The starting design was a 68-residue minibinder of three helices, modelled against a DUF488 domain-containing protein from the Microgenomates group. Its first two helices lay across a largely hydrophobic surface formed mainly by loops and helices of the target. All structures and outcomes described here were computed predictions, not laboratory measurements.

Target sequence: MVKTKSVQKPANKDDGIRICIMRRIKPKFEFDIWMPTLAPSTKLLKEYHDKKISWSKFEEKFKENVLRKQTEYLDILINIAKKNTITLLCWEETPEKCHRRLVTEKLKKMNPRIKTCIL

Starting binder sequence: QSFRAALILLAYMSEKLFKQYIQSIKDALKEQIGEYAKELRKFVDDHIKLLREAFKEVEEERAKKANQ

Here is the predicted structure of the unmutated complex.
């Protein structure tokens, strides 16, 4: 099963394997695995935060530059999720404008039998 | 729990992918350190500018009193 969650929310036993997919981390963040290969680039984050691009354009660039190129890591996550709960961690409180949703939707497209819970 | 999670993850990785993965972590950390250093430099430079401007005002006031 693949869950998503803000890293700002407390860790829960039900999270299973906690996988941080952020570009930047802090020591206080609770995760088991850091996987920056599935994070947006620093440049892409800056363009979005500086309002040079829309969320729609950010989403398009993230899909093209990260999700299309990192299929080996996505395949590994699918294989782990068949036998374990994994939780993908990003900063944003809600998933609507967060790449954790995009990664999870890609995993679901690659293997429709994987259960997902996007928070 | 993190060691067990690492064993589960790495069981699906070739040695080549493992090396790339480790490099990605090193690169992400190096980038974060570099960006933090830039932020600190800007903060310090801005503060020095403020102090220089303030000292200039102090010197102007001293010059006024010396001319009394």
């Amino acid at each position: 099963m693949v869950k998503t969650k803000s890293v700002q929310k407390p860790a829960n036993k039900d999270d299973g394997i906690r996988i941080c997919i952020m570009r930047r981390i802090k020591p206080k963040f609770e995760f088991d695995i850091w996987m920056p290969t599935l994070a947006p680039s620093t440049k892409l984050l800056k363009e979005y935060h500086d309002k040079k691009i829309s969320w729609s354009k950010f989403e398009e660039k993230f899909k093209e530059n990260v999700l299309r190129k990192q299929t080996e890591y996505l395949d590994i996550l699918i294989n782990i999720a068949k036998k374990n709960t994994i939780t993908l961690l990003c900063w944003e409180e809600t998933p609507e404008k967060c790449h954790r949703r995009l990664v999870t939707e890609k995993l679901k497209k690659m293997n429709p039998r994987i259960k997902t819970c996007i928070l | 729990q993190s060691f067990r999670a690492a064993l589960i993850l790495l069981a699906y990785m070739s040695e080549k992918l493992f090396k790339q993965y480790i490099q990605s972590i090193k690169d992400a950390l190096k980038e974060q350190i570099g960006e933090y250093a830039k932020e600190l430099r800007k903060f310090v430079d801005d503060h020095i500018k403020l102090l220089r401007e303030a000292f200039k005002e102090v010197e102007e006031e001293r010059a006024k009193k010396a001319n009394q």

From the binder's first helix, Ala5, Ile8, Leu9 and Tyr12 covered a patch including target Ile17, Ile33, Ile76 and Ile80, while binder Ser2 hydrogen-bonded to target Asp32. The second helix ran from target Glu72 and Tyr73 past Trp34 and Pro36, and the loop after it reached target Arg24 and Ile25. In each trial, a script made one substitution in the best binder so far, called the reference.

The first trial changed alanine 11 to serine in the first helix, where the alanine had no steady contact with the target. With serine introduced, the predicted affinity fell, and alanine was kept. Ser11 made no lasting contact either, so the interface did not explain the loss; serine's lower helix propensity may have contributed.

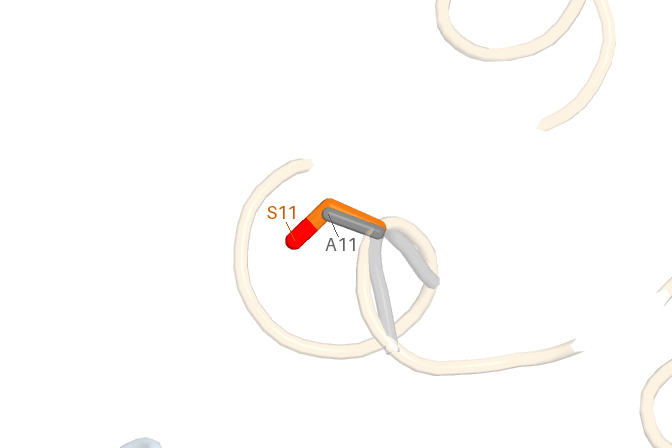
Alanine 11 to serine, with the old side chain gray and the new one orange; target residues, blue in the close-ups, were here too distant to be drawn. Here and below, any dashes link polar atoms that lie close in one sampled model; the text follows the consensus of the predictions, so the two can differ.

The second trial changed alanine 28 to leucine in the second helix, where the methyl group rested against target Trp34 and Pro36. Against the reference, this variant lost on predicted affinity and was discarded. Leu28 kept both neighbours and reached target Arg23, and binder Gln1 engaged target Gly16 and Asp32, but binder Tyr21 lost contact with target Met35. The larger side chain may have disturbed the seating of a closely fitted helix.

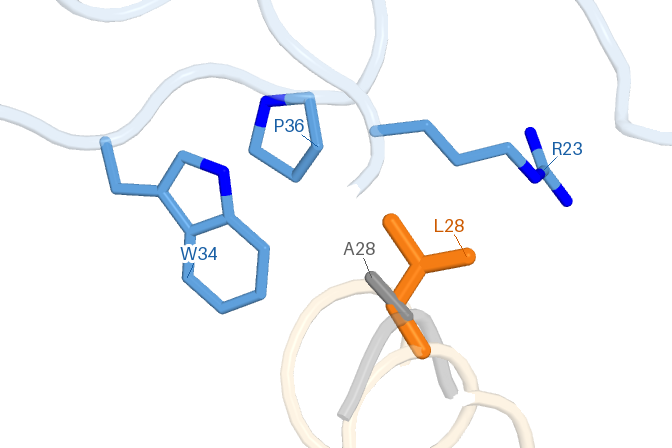
Alanine 28 to leucine, with target Arg23, Trp34 and Pro36.

The third trial changed glutamate 35 to threonine in the loop before the third helix, where the glutamate only grazed target Arg24. The prediction pointed to a probable loss in affinity, so glutamate stayed. Thr35 had no steady partner on the target. Removing a negative charge near the arginine plausibly weakened an attraction that needed little direct contact.

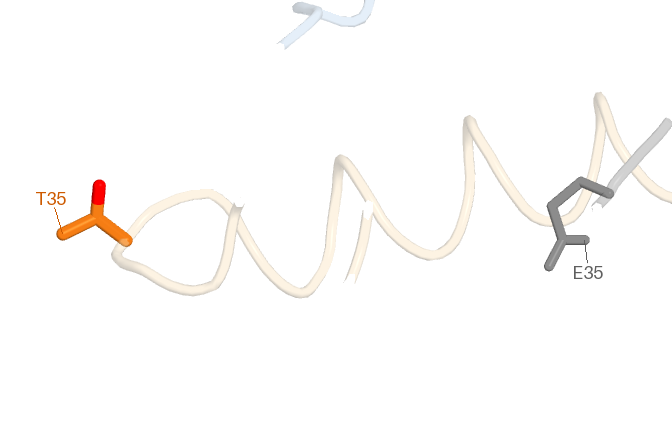
Glutamate 35 to threonine, with the old binder laid onto the new pose and no target residue near enough to draw.

The fourth trial changed glutamine 20 to valine, at a second-helix position that brushed target Glu72 and Tyr73. The substitution was roughly neutral for predicted binding and was not adopted. Val20 skimmed only target Tyr73. Elsewhere, binder Leu9, Glu39 and Leu40 met target Ile76, Pro27 and Ile25, respectively, and binder Ala5 left target Ile33, with no evident net benefit.

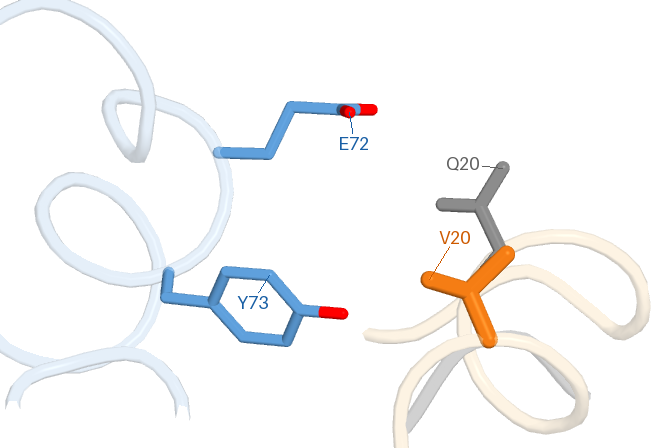
Glutamine 20 to valine, with target Glu72 and Tyr73.

The fifth trial changed tyrosine 36 to aspartate at the start of the third helix, where the tyrosine had no steady target contact. With aspartate, the modelled association seemed to improve greatly, and this variant became the reference. Asp36 itself made no lasting contact, but binder Glu39 now packed against target Pro27, and binder Phe43 against target Ile25 and Pro27, while binder Ala5 lost target Ile33. The benefit was probably indirect. Aspartate suits the amino-terminal end of a helix, and it may have helped this one settle beside a target loop rich in basic residues.

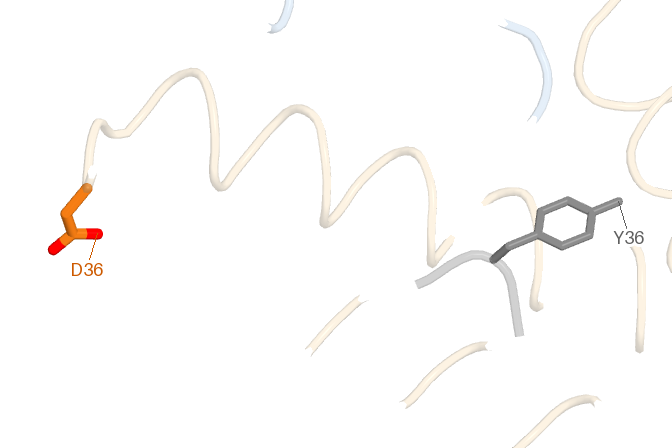
Tyrosine 36 to aspartate, with the old binder superposed on the new pose and no target residue near enough to draw.

The sixth trial changed histidine 47 to tyrosine in the third helix. The histidine lay against target Ile33 and hydrogen-bonded to the backbone of target Trp34. The variant was expected to bind more avidly than the reference, and Tyr47 was carried forward with Asp36. Tyrosine preserved both interactions and also packed against target Trp34. Its larger ring probably covered this hydrophobic site better, outweighing the loss of packing by binder Ser2 and Tyr21 against target Asp32 and Trp34, respectively, and of a salt bridge between binder Glu35 and target Arg24.

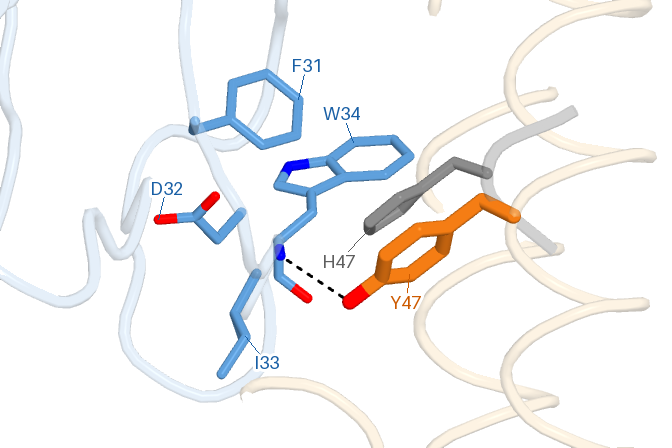
Histidine 47 to tyrosine, with target Phe31, Asp32, Ile33 and Trp34.

The seventh trial changed the binder's isoleucine 33 to glutamate, at a loop position that leaned on target Arg24. With glutamate introduced, the predicted affinity held about steady, and the reference was retained. Glu33 formed no stable contact, despite being opposite in charge to the arginine, while binder Leu10 reached target Met35. The isoleucine's packing therefore appeared dispensable or readily offset.

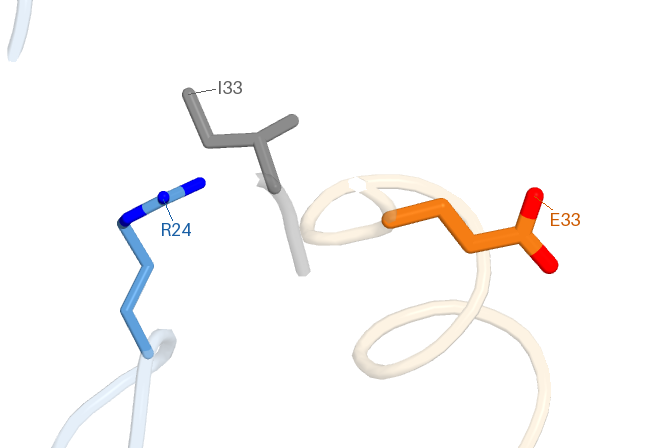
Binder isoleucine 33 to glutamate, with target Arg24.

The eighth trial changed phenylalanine 3 to tyrosine in the first helix, where the ring touched target Asp32. The variant roughly tied with the reference on computed affinity and was not kept. Tyr3 had no persistent target contact, suggesting that the original contact between ring and aspartate had contributed little.

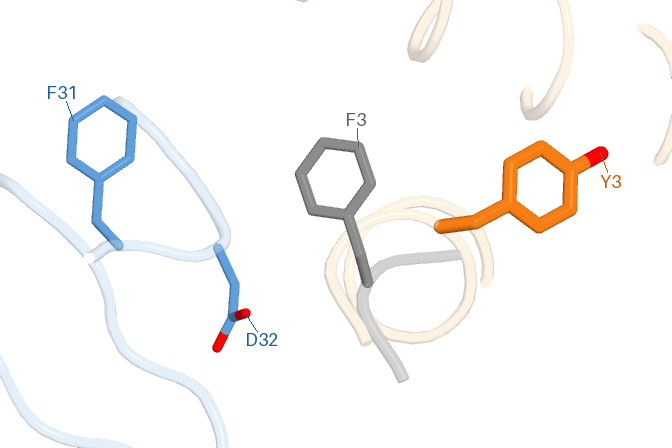
Phenylalanine 3 to tyrosine, with target Phe31 and Asp32.

The ninth trial changed aspartate 36 to tyrosine at the head of the third helix, where the aspartate by then rested against target Pro27. The prediction indicated a probable large loss in affinity, and aspartate stayed. Tyr36 again had no steady contact, and renewed packing between binder Tyr21 and target Trp34 did not compensate. This reversal showed that the modelled preference for aspartate persisted alongside binder Tyr47, consistent with a role in positioning the helix.

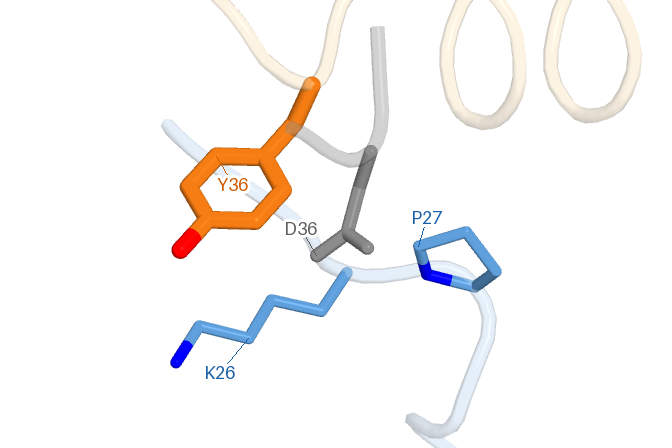
Aspartate 36 to tyrosine, with target Lys26 and Pro27.

The tenth trial changed glutamine 32 to asparagine in the loop after the second helix. The glutamine hydrogen-bonded to the backbone of target Arg23 and Ile25 and lay along target Arg24. The substitution was essentially neutral for predicted binding, and glutamine was kept. Asn32 reproduced all these interactions, so the loop apparently accommodated an amide one methylene shorter.

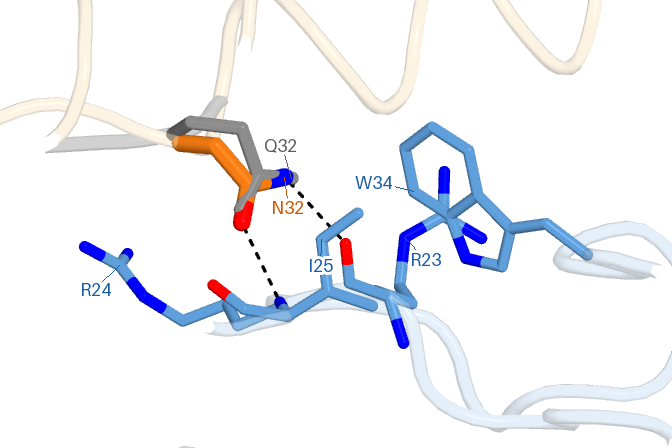
Glutamine 32 to asparagine, with target Arg23, Arg24, Ile25 and Trp34.

The eleventh trial changed the binder's isoleucine 25 to methionine in the second helix, where it sat against target Trp34 and Pro36. With methionine, the modelled association seemed to deteriorate, and the variant was dropped. Met25 touched the same residues. Binder Tyr21 gained packing with target Trp34, and binder Tyr47 a hydrogen bond to the backbone of target Asp32, but binder Ala28 parted from target Pro36. The longer, more flexible side chain may have shifted the helix from its close fit.

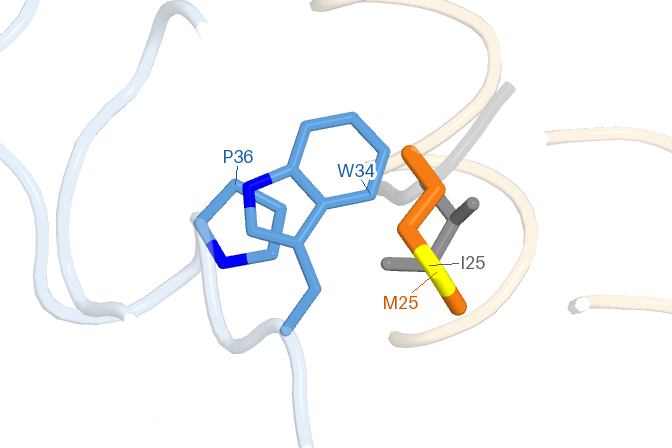
Binder isoleucine 25 to methionine, with target Trp34 and Pro36.

The twelfth trial changed tyrosine 21 to glutamine in the second helix. The tyrosine packed against target Met35 and Tyr73 and hydrogen-bonded to the backbone of target Trp34, while its own backbone bonded to target Tyr73. The variant was expected to bind less avidly than the reference and was rejected. Gln21 retained only the bond from its backbone. Glutamine presumably lacked both the ring surface for packing and the reach for the other hydrogen bond.

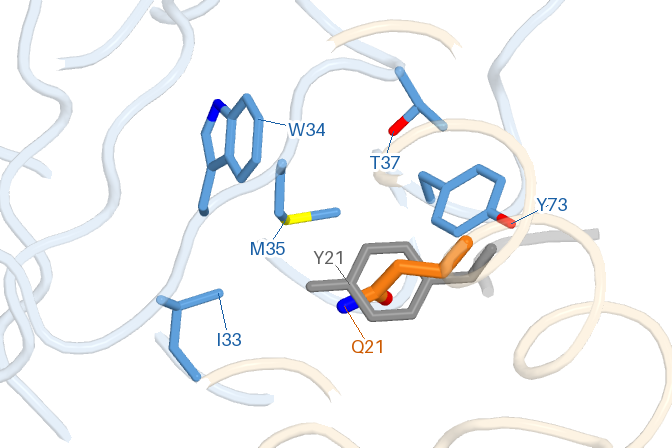
Tyrosine 21 to glutamine, with target Ile33, Trp34, Met35, Thr37 and Tyr73.

The thirteenth trial changed the binder's isoleucine 25 to phenylalanine, again at the second-helix contact with target Trp34 and Pro36. With phenylalanine introduced, the predicted affinity fell, and isoleucine remained. Phe25 kept both partners, and the surrounding gains seen with methionine recurred. Binder Ala28 again lost target Pro36, and binder Tyr47 also lost target Ile33. Together, the two variants suggested that the site favored isoleucine's compact, branched shape over longer or bulkier hydrophobic groups.

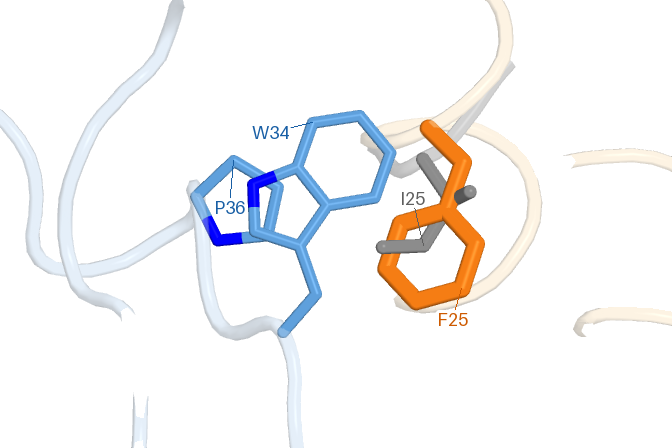
Binder isoleucine 25 to phenylalanine, with target Trp34 and Pro36.

The fourteenth trial changed serine 24 to aspartate in the second helix, where the serine lightly touched target Pro36 and Thr37. Against the reference, the variant came out about even on predicted affinity and was not adopted. Asp24 formed a hydrogen bond to target Thr37, whose value may have been cancelled by the cost of partly desolvating a carboxylate.

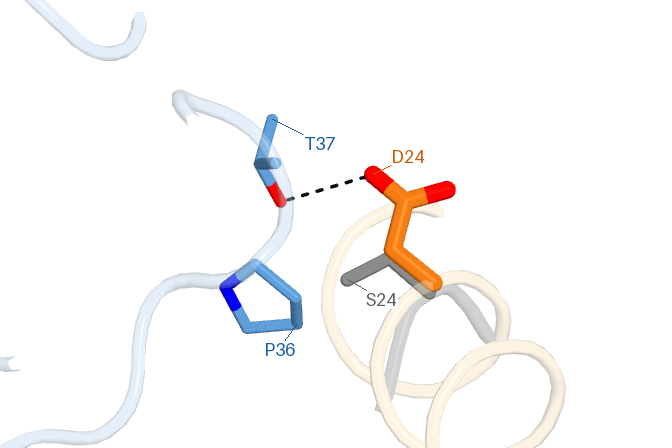
Serine 24 to aspartate, with target Pro36 and Thr37.

The fifteenth trial changed glutamine 20 to phenylalanine, where the second helix made glancing contact with target Tyr73. The prediction suggested no real difference in affinity, and glutamine stayed. Phe20 packed against that tyrosine, and binder Tyr21 against target Trp34. Because glutamine, valine and phenylalanine fared alike, this position was probably peripheral.

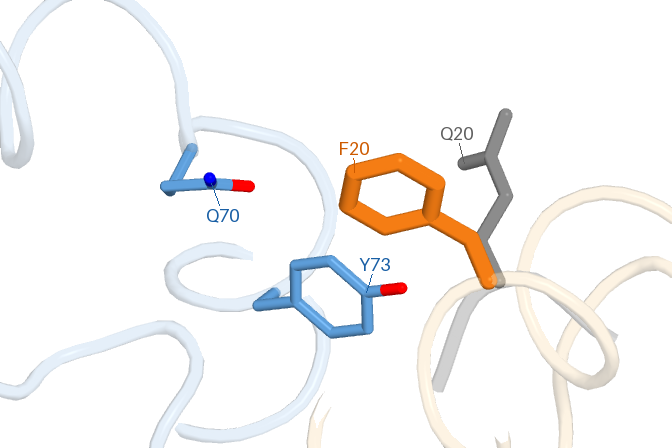
Glutamine 20 to phenylalanine, with target Gln70 and Tyr73.

The sixteenth trial changed glutamate 31 to alanine at the end of the second helix. The glutamate packed against target Arg23, formed a salt bridge with it and hydrogen-bonded to target Thr42. The substitution was close to neutral for computed binding, and the reference stood. Ala31 merely brushed target Arg24 and Thr42. Binder Gln1 gained a hydrogen bond to the backbone of target Gly16, and binder Leu40 lost target Pro27. The glutamate's polar interactions may have been worth little more than those it could make with water.

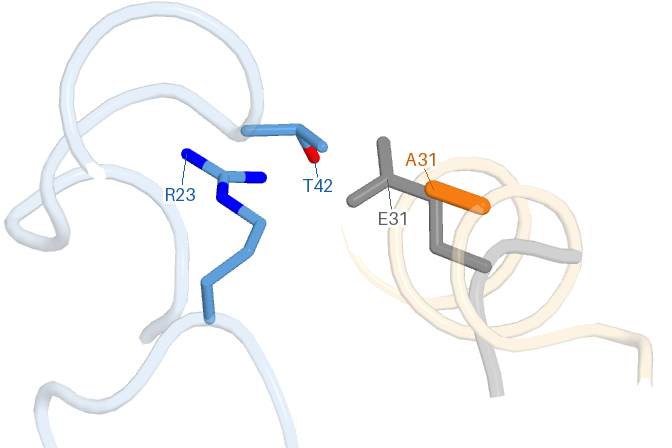
Glutamate 31 to alanine, with target Arg23 and Thr42.

The seventeenth trial changed leucine 17 to phenylalanine early in the second helix. The leucine lay against target Glu72 and Tyr73, and its backbone hydrogen-bonded to the latter. With phenylalanine, the modelled association seemed to improve, and the variant became the reference. Phe17 lacked that hydrogen bond but kept the packing and extended it to target Ile76. The broader ring probably covered more of the hydrophobic face of this target helix.

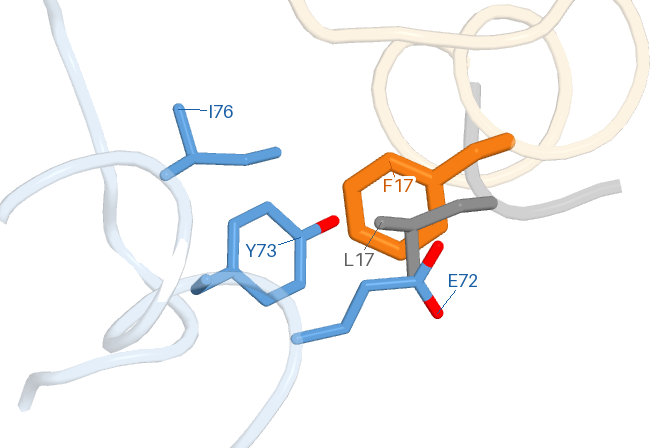
Leucine 17 to phenylalanine, with target Glu72, Tyr73 and Ile76.

The eighteenth trial changed tyrosine 21 to tryptophan in the second helix, where the tyrosine then touched target Tyr73 and hydrogen-bonded to the backbone of target Trp34. The variant was expected to bind less avidly than the reference and was set aside. Trp21 kept both interactions and reached target Ile33. Binder Leu9 exchanged target Ile80 for Met35 and Ile76, and binder Tyr47 gained target Phe31. These contacts did not readily explain the loss, although the bulkier indole may have displaced neighbouring side chains.

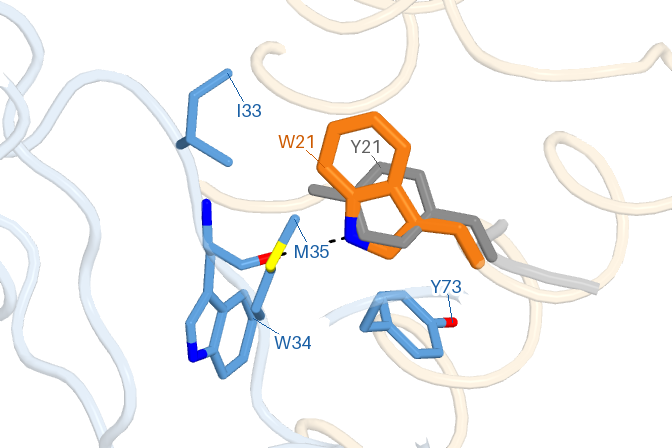
Tyrosine 21 to tryptophan, with target Ile33, Trp34, Met35 and Tyr73.

The best design overall came from the seventeenth trial and combined tyrosine 36 to aspartate, histidine 47 to tyrosine and leucine 17 to phenylalanine. It was predicted to bind far better than the starting design, and its interface was modelled with confidence.

Final binder sequence: QSFRAALILLAYMSEKFFKQYIQSIKDALKEQIGEDAKELRKFVDDYIKLLREAFKEVEEERAKKANQ

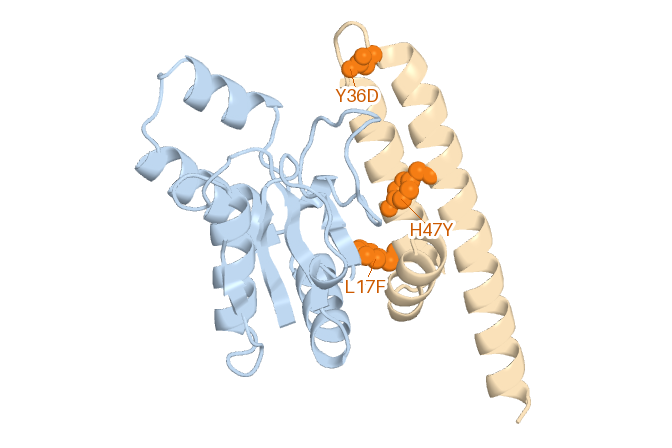
The final complex, with the target pale blue, the binder pale orange and the side chains that differ from the start as orange spheres.

Taken together, the predictions favored a binder that surrounded target residues Ile33 to Pro36 with closely fitted side chains: tyrosines at binder positions 21 and 47, each combining ring packing with a hydrogen bond to the backbone of target Trp34, a compact isoleucine at 25 and a small alanine at 28. They also favored phenylalanine at 17, facing target Tyr73 and Ile76, glutamate over threonine at 35 and, most strongly, aspartate over tyrosine at 36, near the target's basic loop. Binder Ala5, Ile8, Leu9, Tyr12, Leu40, Phe43 and Val44 supplied further hydrophobic packing but were never varied.

The predictions disfavored added bulk at binder positions 21, 25 and 28, removal of the ring at 21, and serine at 11. The substitutions tried at 3, 20, 24, 31, 32 and 33 made little difference, even when a hydrogen bond was added or a salt bridge removed. On this target, predicted affinity appeared to depend more on the fit of the central side chains and the seating of the helices than on extra contacts at the edges.